# Substitutions in a nanobody against a DUF1798 family protein

The target is a DUF1798 family protein from Bacilli.

Target sequence: MLVWKQTTKLIEECEQCVARFWQMREEDRTPDFYGEVKPHADEIHMLLTEWQQEANQWIHRHQPKYMHTQQIASVSEAMEQFVVQSFYKETSKKRFLDAIHSTSYTLKNVERLLKEATQDAIEETND

Starting nanobody (VHH), numbered sequentially along the chain: EVQLVESGGGLVQAGGSLRLSCVASGITIIKHLMAWYRQPPGNERDWVATIFKTQKMYADSVKGRFTVSRDNAKNTLYLQMNSLEPEDTATYYCWDLRNSIWGQGTLVTVSS

The two are predicted to dock like this:
């Protein structure tokens, strides 16, 4: 399922944001905006746009009880911000990590719901 | 079943040291971003330290005093806490980002 794969990739990006933030601070490096920040931010923006479209279609089709389009929008907004922030050593450590942990919590819940729906669709009901 | 179990908390006098352990079962934590949080009495959980692969990051309040580490063979996350202060009194929790789970917590009390 495409939206499940996209959700897993976004969780992996949360981890990469932490690694990148640490690397930039360890190296005491100012990023090249056009050479590295913008290309990566644009790549993640495309993934978030595609993911949001697929997730919202899934929500419309399945009407899940505990997943809403507002949560999808909130994840997208947060990730677009902290993906850029991850390149800059001046970013507040506490606020950055708190945002990532909160967003990854939501992403994991989405991943679980999509996994359960896939499992239900595979299992034939004779109950 | 994925489970995290913290241990090593207790009562210690200011200036003392403790080592906390977080044993993971049902997952292999070597590739995961893991973190320590703490919840002081009557307050919200605060971030303490994060480890991902070889990278480590600390809250300013604990930097230089606390060390996070991982023993991959034992599937265990550690928090070495030195030069403890009364302000470090809290329940300490480990967190696994990939599975979005917390342990049950271990209480650290630092007396003056």
């Amino acid at each position: 399922m495409l939206v499940w794969k996209q959700t897993t990739k976004l969780i992996e990006e949360c981890e990469q944001c932490v690694a990148r933030f640490w690397q930039m601070r360890e190296e005491d490096r100012t990023p090249d905006f056009y050479g590295e920040v913008k290309p990566h931010a644009d790549e993640i923006h495309m993934l978030l746009t595609e993911w949001q479209q697929e997730a919202n279609q899934w929500i419309h089709r399945h009407q899940p009880k505990y997943m809403h389009t507002q949560q999808i929008a909130s994840v997208s907004e947060a990730m677009e911000q902290f993906v850029v922030q991850s390149f800059y050593k001046e970013t507040s450590k506490k606020r950055f990590l708190d945002a990532i942990h909160s967003t990854s919590y939501t992403l994991k819940n989405v991943e679980r719901l999509l996994k359960e729906a896939t499992q239900d669709a595979i299992e034939e009901t004779n109950d | 079943e994925v489970q995290l179990v913290e241990s090593g908390g207790g009562l210690v006098q200011a200036g003392g040291s403790l080592r906390l352990s977080c044993v993971a079962s049902g997952i292999t934590i070597i590739k995961h971003l893991m973190a320590w949080y703490r919840q002081p009495p009557g307050n919200e959980r605060d971030w303490v330290a994060t480890i991902f692969k070889t990278q480590k990051m600390y809250a300013d309040s604990v930097k230089g005093r606390f060390t996070v580490s991982r023993d991959n063979a034992k599937n265990t996350l550690y928090l070495q806490m030195n030069s403890l202060e009364p302000e470090d009194t809290a329940t300490y929790y480990c967190w696994d980002l990939r599975n979005s789970i917390w342990g049950q917590g271990t209480l650290v009390t630092v007396s003056s």

All structures and outcomes here are computed predictions, and none has been checked by experiment.

## Trial 1: p.Ser100Trp

The substitution p.Ser100Trp is worth a look, because it is predicted to impair binding to the target. In the starting design, Ser100 in the binder's CDR3 loop rests against target Tyr105 and Lys108. With tryptophan there, no reliable binding arrangement emerges, perhaps because the indole ring needs more room than this site offers. The starting design remains the current lead.

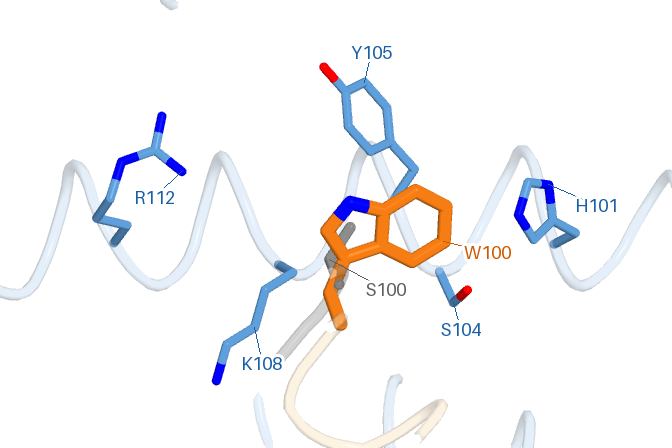
The site of p.Ser100Trp, with the old side chain in gray, the new one in orange, and target residues, including Tyr105 and Lys108, in blue. These views use one predicted model apiece and draw its polar contacts as dashes; only those that persist from model to model count as bonds in the text.

## Trial 2: p.Leu97Arg

With p.Leu97Arg, predicted binding comes out weaker than for the current lead. Leu97 in CDR3 lies against target Glu15 and Ser104, whereas the arginine variant cannot be placed with confidence. Although arginine could in principle pair with the glutamate, a long, charged side chain may fit poorly where a compact hydrophobic one sits.

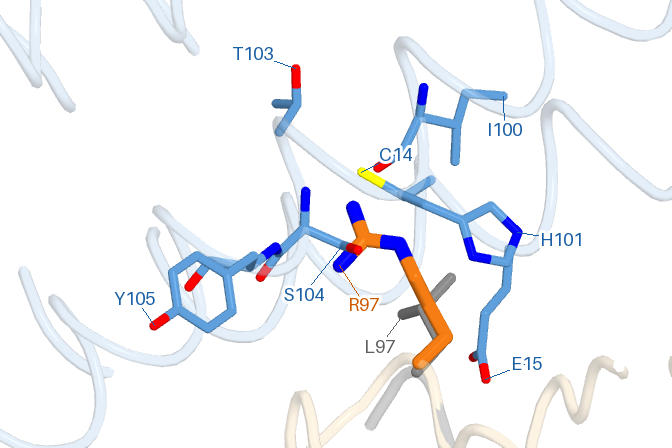
The p.Leu97Arg variant laid onto the earlier design's pose, near target Cys14, Glu15 and Ser104.

## Trial 3: p.Met57Leu

If the binder is given p.Met57Leu, it will likely bind the target worse. Met57 in CDR2 leans on target Trp22, and the modelled interface becomes uncertain with leucine. Both side chains are hydrophobic, so the shorter reach or branched shape of leucine may be the difficulty.

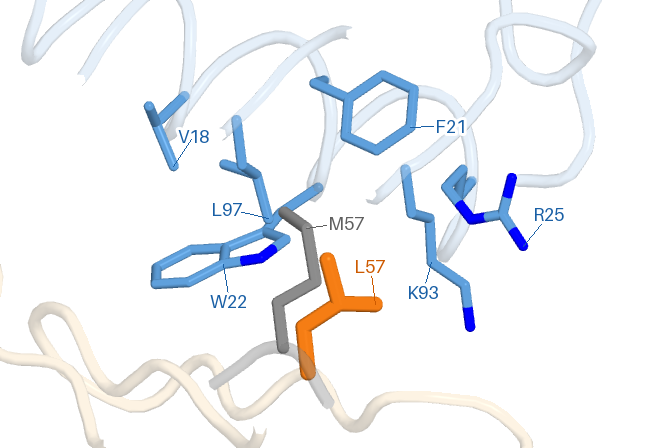
The site of p.Met57Leu, with target Val18, Phe21 and Trp22.

## Trial 4: p.His32Lys

The substitution p.His32Lys deserves attention, because it is expected to weaken binding. His32 in CDR1 only grazes target Glu15. Lysine might seem a natural partner for that acid, yet the variant has no dependable pose. So faint an original contact does little to explain the loss.

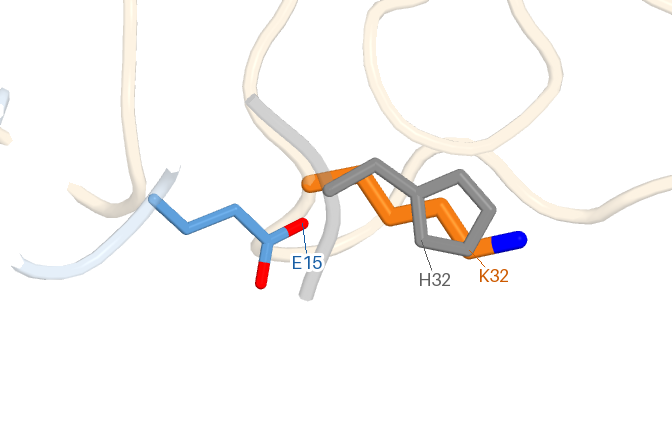
The site of p.His32Lys beside target Glu15.

## Trial 5: p.Ser100Arg

With p.Ser100Arg, computed binding is weaker than for the current lead. The contacts of binder Ser100 with target Tyr105 and Lys108 give way to an ill-defined arrangement. Arginine brings positive charge toward target Lys108 and Arg112, but since neutral tryptophan also fares worse, size may be the shared problem.

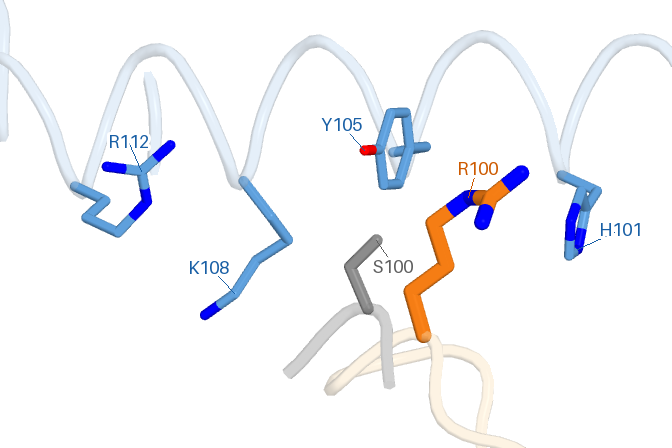
The site of p.Ser100Arg, with target Tyr105, Lys108 and Arg112.

## Trial 6: p.Phe52Pro

Given p.Phe52Pro, the binder is predicted to hold the target less well. Phe52 in CDR2 covers target Glu15 and Ala19, a helical turn apart, while the proline variant finds no clear placement. Proline removes the aromatic surface and restricts the loop's backbone, and either effect could contribute.

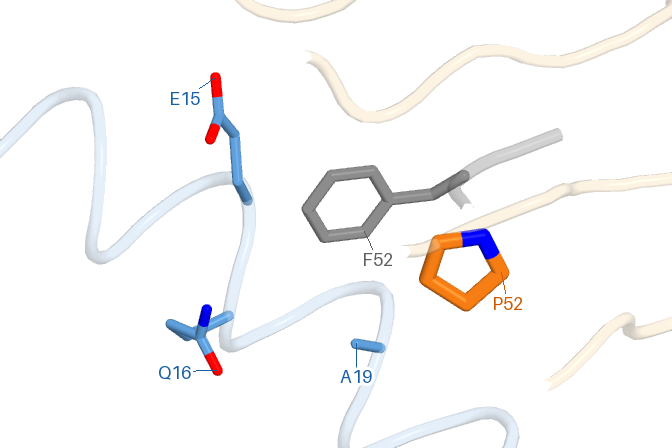
The site of p.Phe52Pro, with target Glu15, Gln16 and Ala19.

## Trial 7: p.Leu33Phe

The substitution p.Leu33Phe merits a look, because it impairs modelled binding. Leu33 in CDR1 hydrogen-bonds through its backbone to target Glu15 and nestles against that residue and Val18. With phenylalanine, the pose is in doubt. A larger, rigid ring may push the loop away from a closely fitting patch.

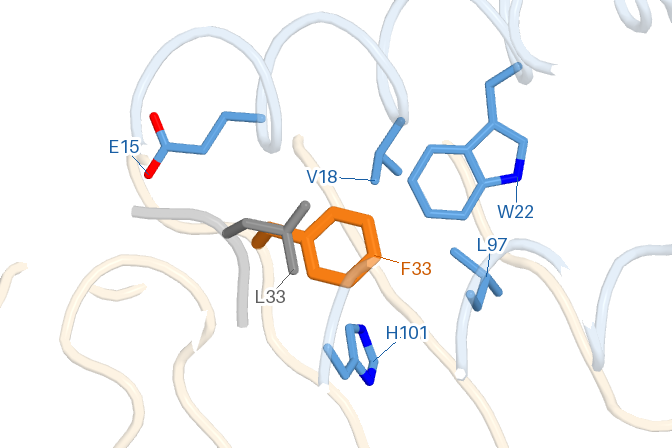
The site of p.Leu33Phe, with target Glu15, Val18 and Trp22.

## Trial 8: p.Arg98Asn

With p.Arg98Asn, predicted binding falls below that of the current lead. Arg98 in CDR3 lies along target Glu15 and forms a salt bridge with it. Asparagine, being shorter and neutral, cannot supply that charge pairing, which plausibly explains why the variant lacks a well-defined interface.

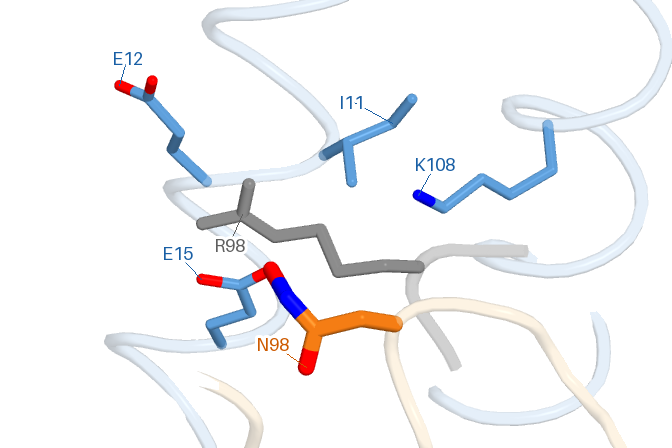
The site of p.Arg98Asn, with target Glu12 and Glu15.

## Trial 9: p.Lys31Asp

If the binder is given p.Lys31Asp, it is expected to bind the target better. Neither lysine nor aspartate at this CDR1 position keeps a consistent contact with the target, so contacts do not explain the gain. The charge reversal might act indirectly, through loop shape or overall electrostatics. This variant becomes the current lead.

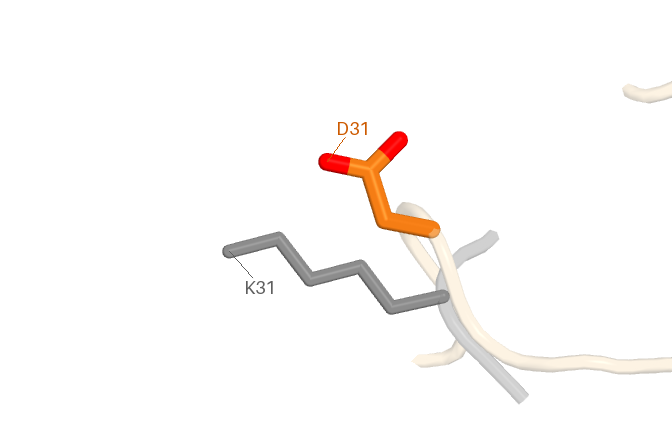
The site of p.Lys31Asp, with no target residue close enough to be drawn.

## Trial 10: p.Gln55Ala

The substitution p.Gln55Ala is worth examining, because it is predicted to impair binding severely. Gln55 in CDR2 only brushes target Ala19 and Gln23, yet trimming it to alanine leaves the binder without a credible pose. Those light contacts do not account for so large a loss, though the amide might help organize the loop.

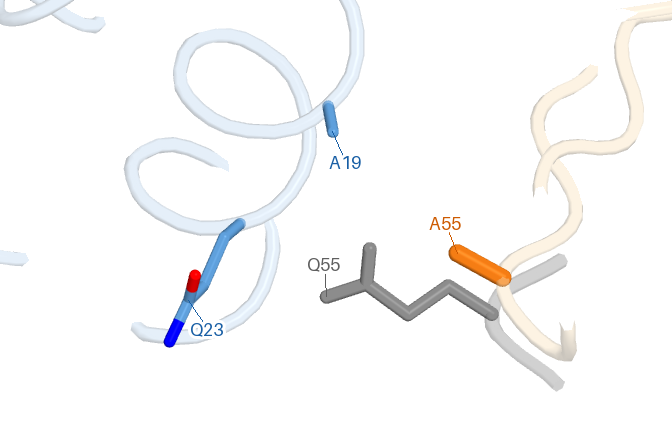
The site of p.Gln55Ala, with target Ala19 and Gln23.

## Trial 11: p.Thr50Tyr and p.Asn99Asp

With p.Thr50Tyr and p.Asn99Asp together, predicted binding comes out stronger than for the current lead. In CDR2, Thr50 touches and hydrogen-bonds to target Trp22. Tyrosine gives up that bond but stays against Trp22, and it also reaches target Ala19, hydrogen-bonding to its backbone.

In CDR3, Asn99 makes only glancing contact with target Lys108 and Arg112. Aspartate, similar in size but negatively charged, forms a salt bridge with Lys108 and a backbone hydrogen bond to Arg112. Both changes make chemical sense, but neither is tried alone, so the credit cannot be divided. Both join Asp31 in the current lead.

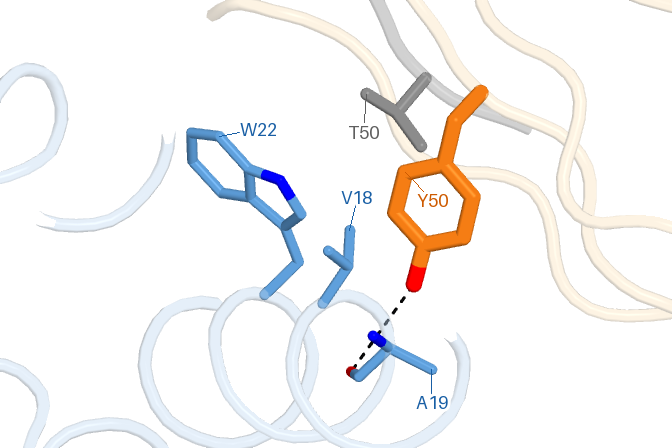
The site of p.Thr50Tyr, with target Val18, Ala19 and Trp22.

## Trial 12: p.Phe52Tyr

If the binder receives p.Phe52Tyr, it will likely bind the target worse. In the current lead, Phe52 contacts target Glu15, Gln16 and Ala19. Tyrosine keeps Glu15 and Ala19 but loses Gln16. The added hydroxyl may shift the ring or be costly to bury, suggesting that an aromatic ring alone does not guarantee the fit.

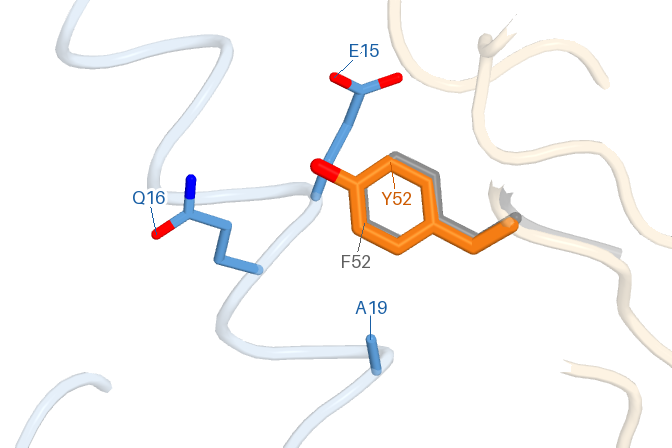
The site of p.Phe52Tyr, with target Glu15, Gln16 and Ala19.

## Trial 13: p.Ser100Asp

The substitution p.Ser100Asp is instructive, because it sharply reduces predicted binding. Binder Ser100 still sits against target Tyr105 and Lys108, but the aspartate variant has no trustworthy placement, despite a charge that complements the lysine. Aromatic, basic and acidic replacements all fare worse, which suggests that this position needs a small, neutral side chain.

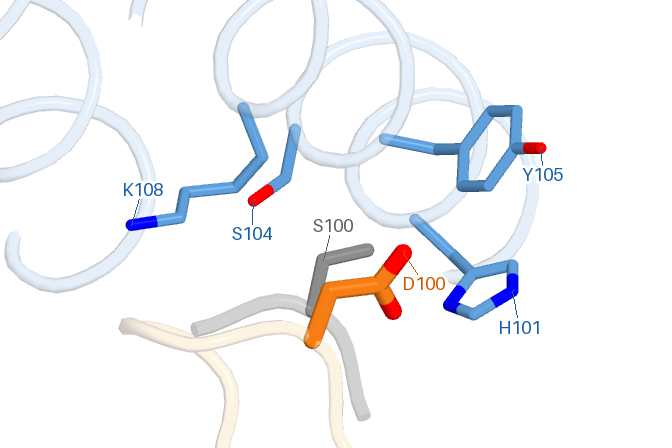
The site of p.Ser100Asp, with target Ser104, Tyr105 and Lys108.

## Trial 14: p.Leu97Ser

With p.Leu97Ser, modelled binding comes out far weaker than for the current lead. Binder Leu97 now fits against target Cys14, Glu15 and Val18, and with serine the interface is unresolved. A small polar residue probably leaves this largely nonpolar patch unfilled. Together with the arginine result, this points to a need for hydrophobic bulk.

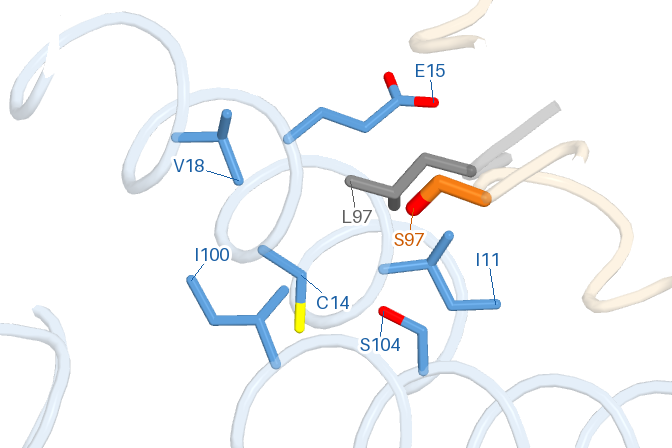
The site of p.Leu97Ser, with target Cys14, Glu15 and Val18.

## Trial 15: p.Met57Trp

Given p.Met57Trp, the binder is expected to bind the target far better. In the current lead, Met57 contacts target Trp22, Gln23 and Glu26. Tryptophan keeps these, extends to target Ala19, and adds hydrogen bonds to Gln23 and Glu26. Nearby, target Val18 gains contact with binder Tyr50 and loses it with binder Leu97.

The broad indole, with its polar NH, seems well suited to this partly aromatic, partly polar stretch of helix. A need for reach and surface area would also fit the poorer result with leucine. Trp57 is carried into the current lead.

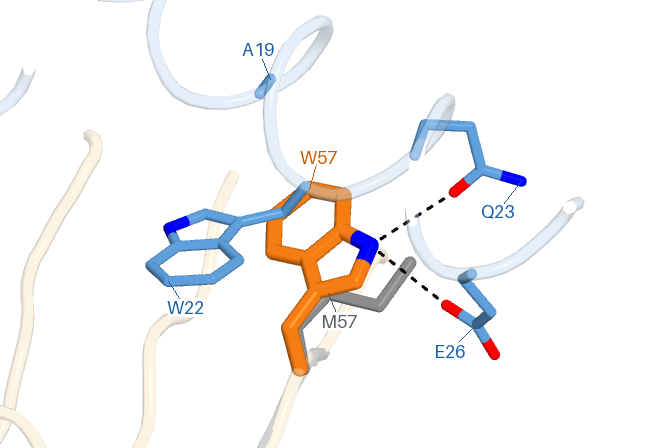
The site of p.Met57Trp, with target Ala19, Trp22, Gln23 and Glu26.

## Trial 16: p.Tyr50Arg

The substitution p.Tyr50Arg is worth a look, because it greatly impairs computed binding. Binder Tyr50 lies against target Val18 and Trp22, whereas the arginine variant cannot be positioned with any certainty. Placing a charge against this hydrophobic surface is probably costly, and the current lead keeps its tyrosine.

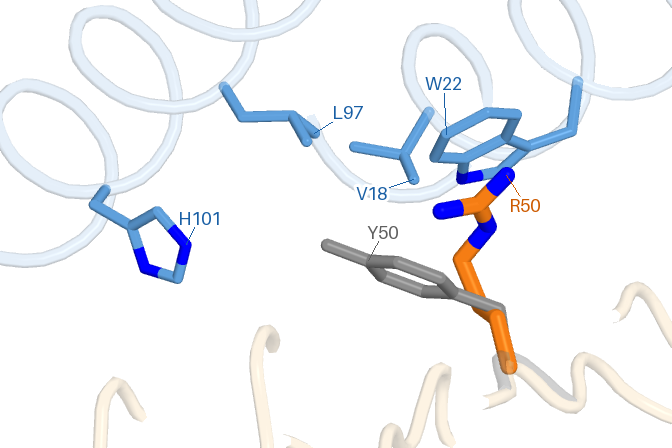
The p.Tyr50Arg variant laid onto the earlier design's pose, near target Val18 and Trp22.

## The design with p.Lys31Asp, p.Thr50Tyr, p.Met57Trp and p.Asn99Asp

The best design overall carries these four substitutions. It is predicted to bind far better than the starting nanobody, and its interface is modelled with confidence.

Final sequence: EVQLVESGGGLVQAGGSLRLSCVASGITIIDHLMAWYRQPPGNERDWVAYIFKTQKWYADSVKGRFTVSRDNAKNTLYLQMNSLEPEDTATYYCWDLRDSIWGQGTLVTVSS

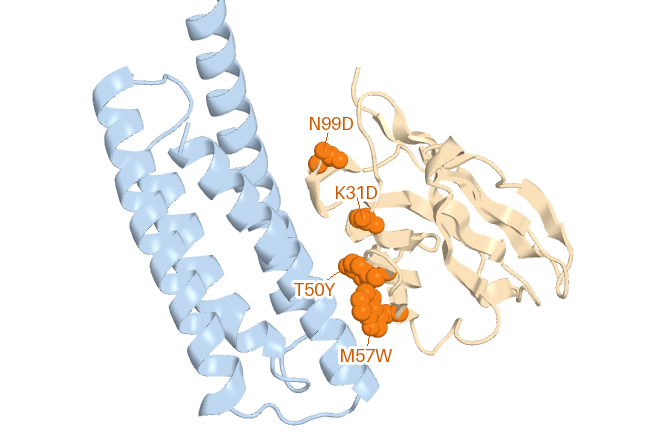
The whole final complex, with the target in pale blue, the binder in pale orange, and side chains that differ from the start as orange spheres.

## What this target wants from a binder

The predictions favor aromatic CDR2 side chains along the helical surface from target Glu15 to Glu26. Binder Trp57 gives the clearest gain, combining broad packing with hydrogen bonds, while Tyr50 covers target Val18 and Trp22. At binder position 52, phenylalanine is preferred to tyrosine or proline. Binder Gln55, which hydrogen-bonds to target Gln23 in the final model, is best retained.

Around target Glu15, the predictions favor leucines at binder positions 33 and 97. They also favor matched charges in CDR3: Arg98 pairs with target Glu12 and Glu15, and Asp99 with target Lys108, although the benefit of Asp99 is seen only jointly with Tyr50. Binder position 100 does best as a small, neutral serine, and Asp31 helps without steady contact. Binder Tyr37, Trp95 and Trp102 gather around target His101, but no trial tests them.

The changes to avoid in the binder, according to these predictions, are arginine at 50 or 97, serine at 97, a bulky ring at 33, lysine at 32, shorter side chains at 55, 57 or 98, and bulk or charge at 100. An opposite charge nearby on the target is not enough to justify a charged residue, since the side chain apparently must also fit the space.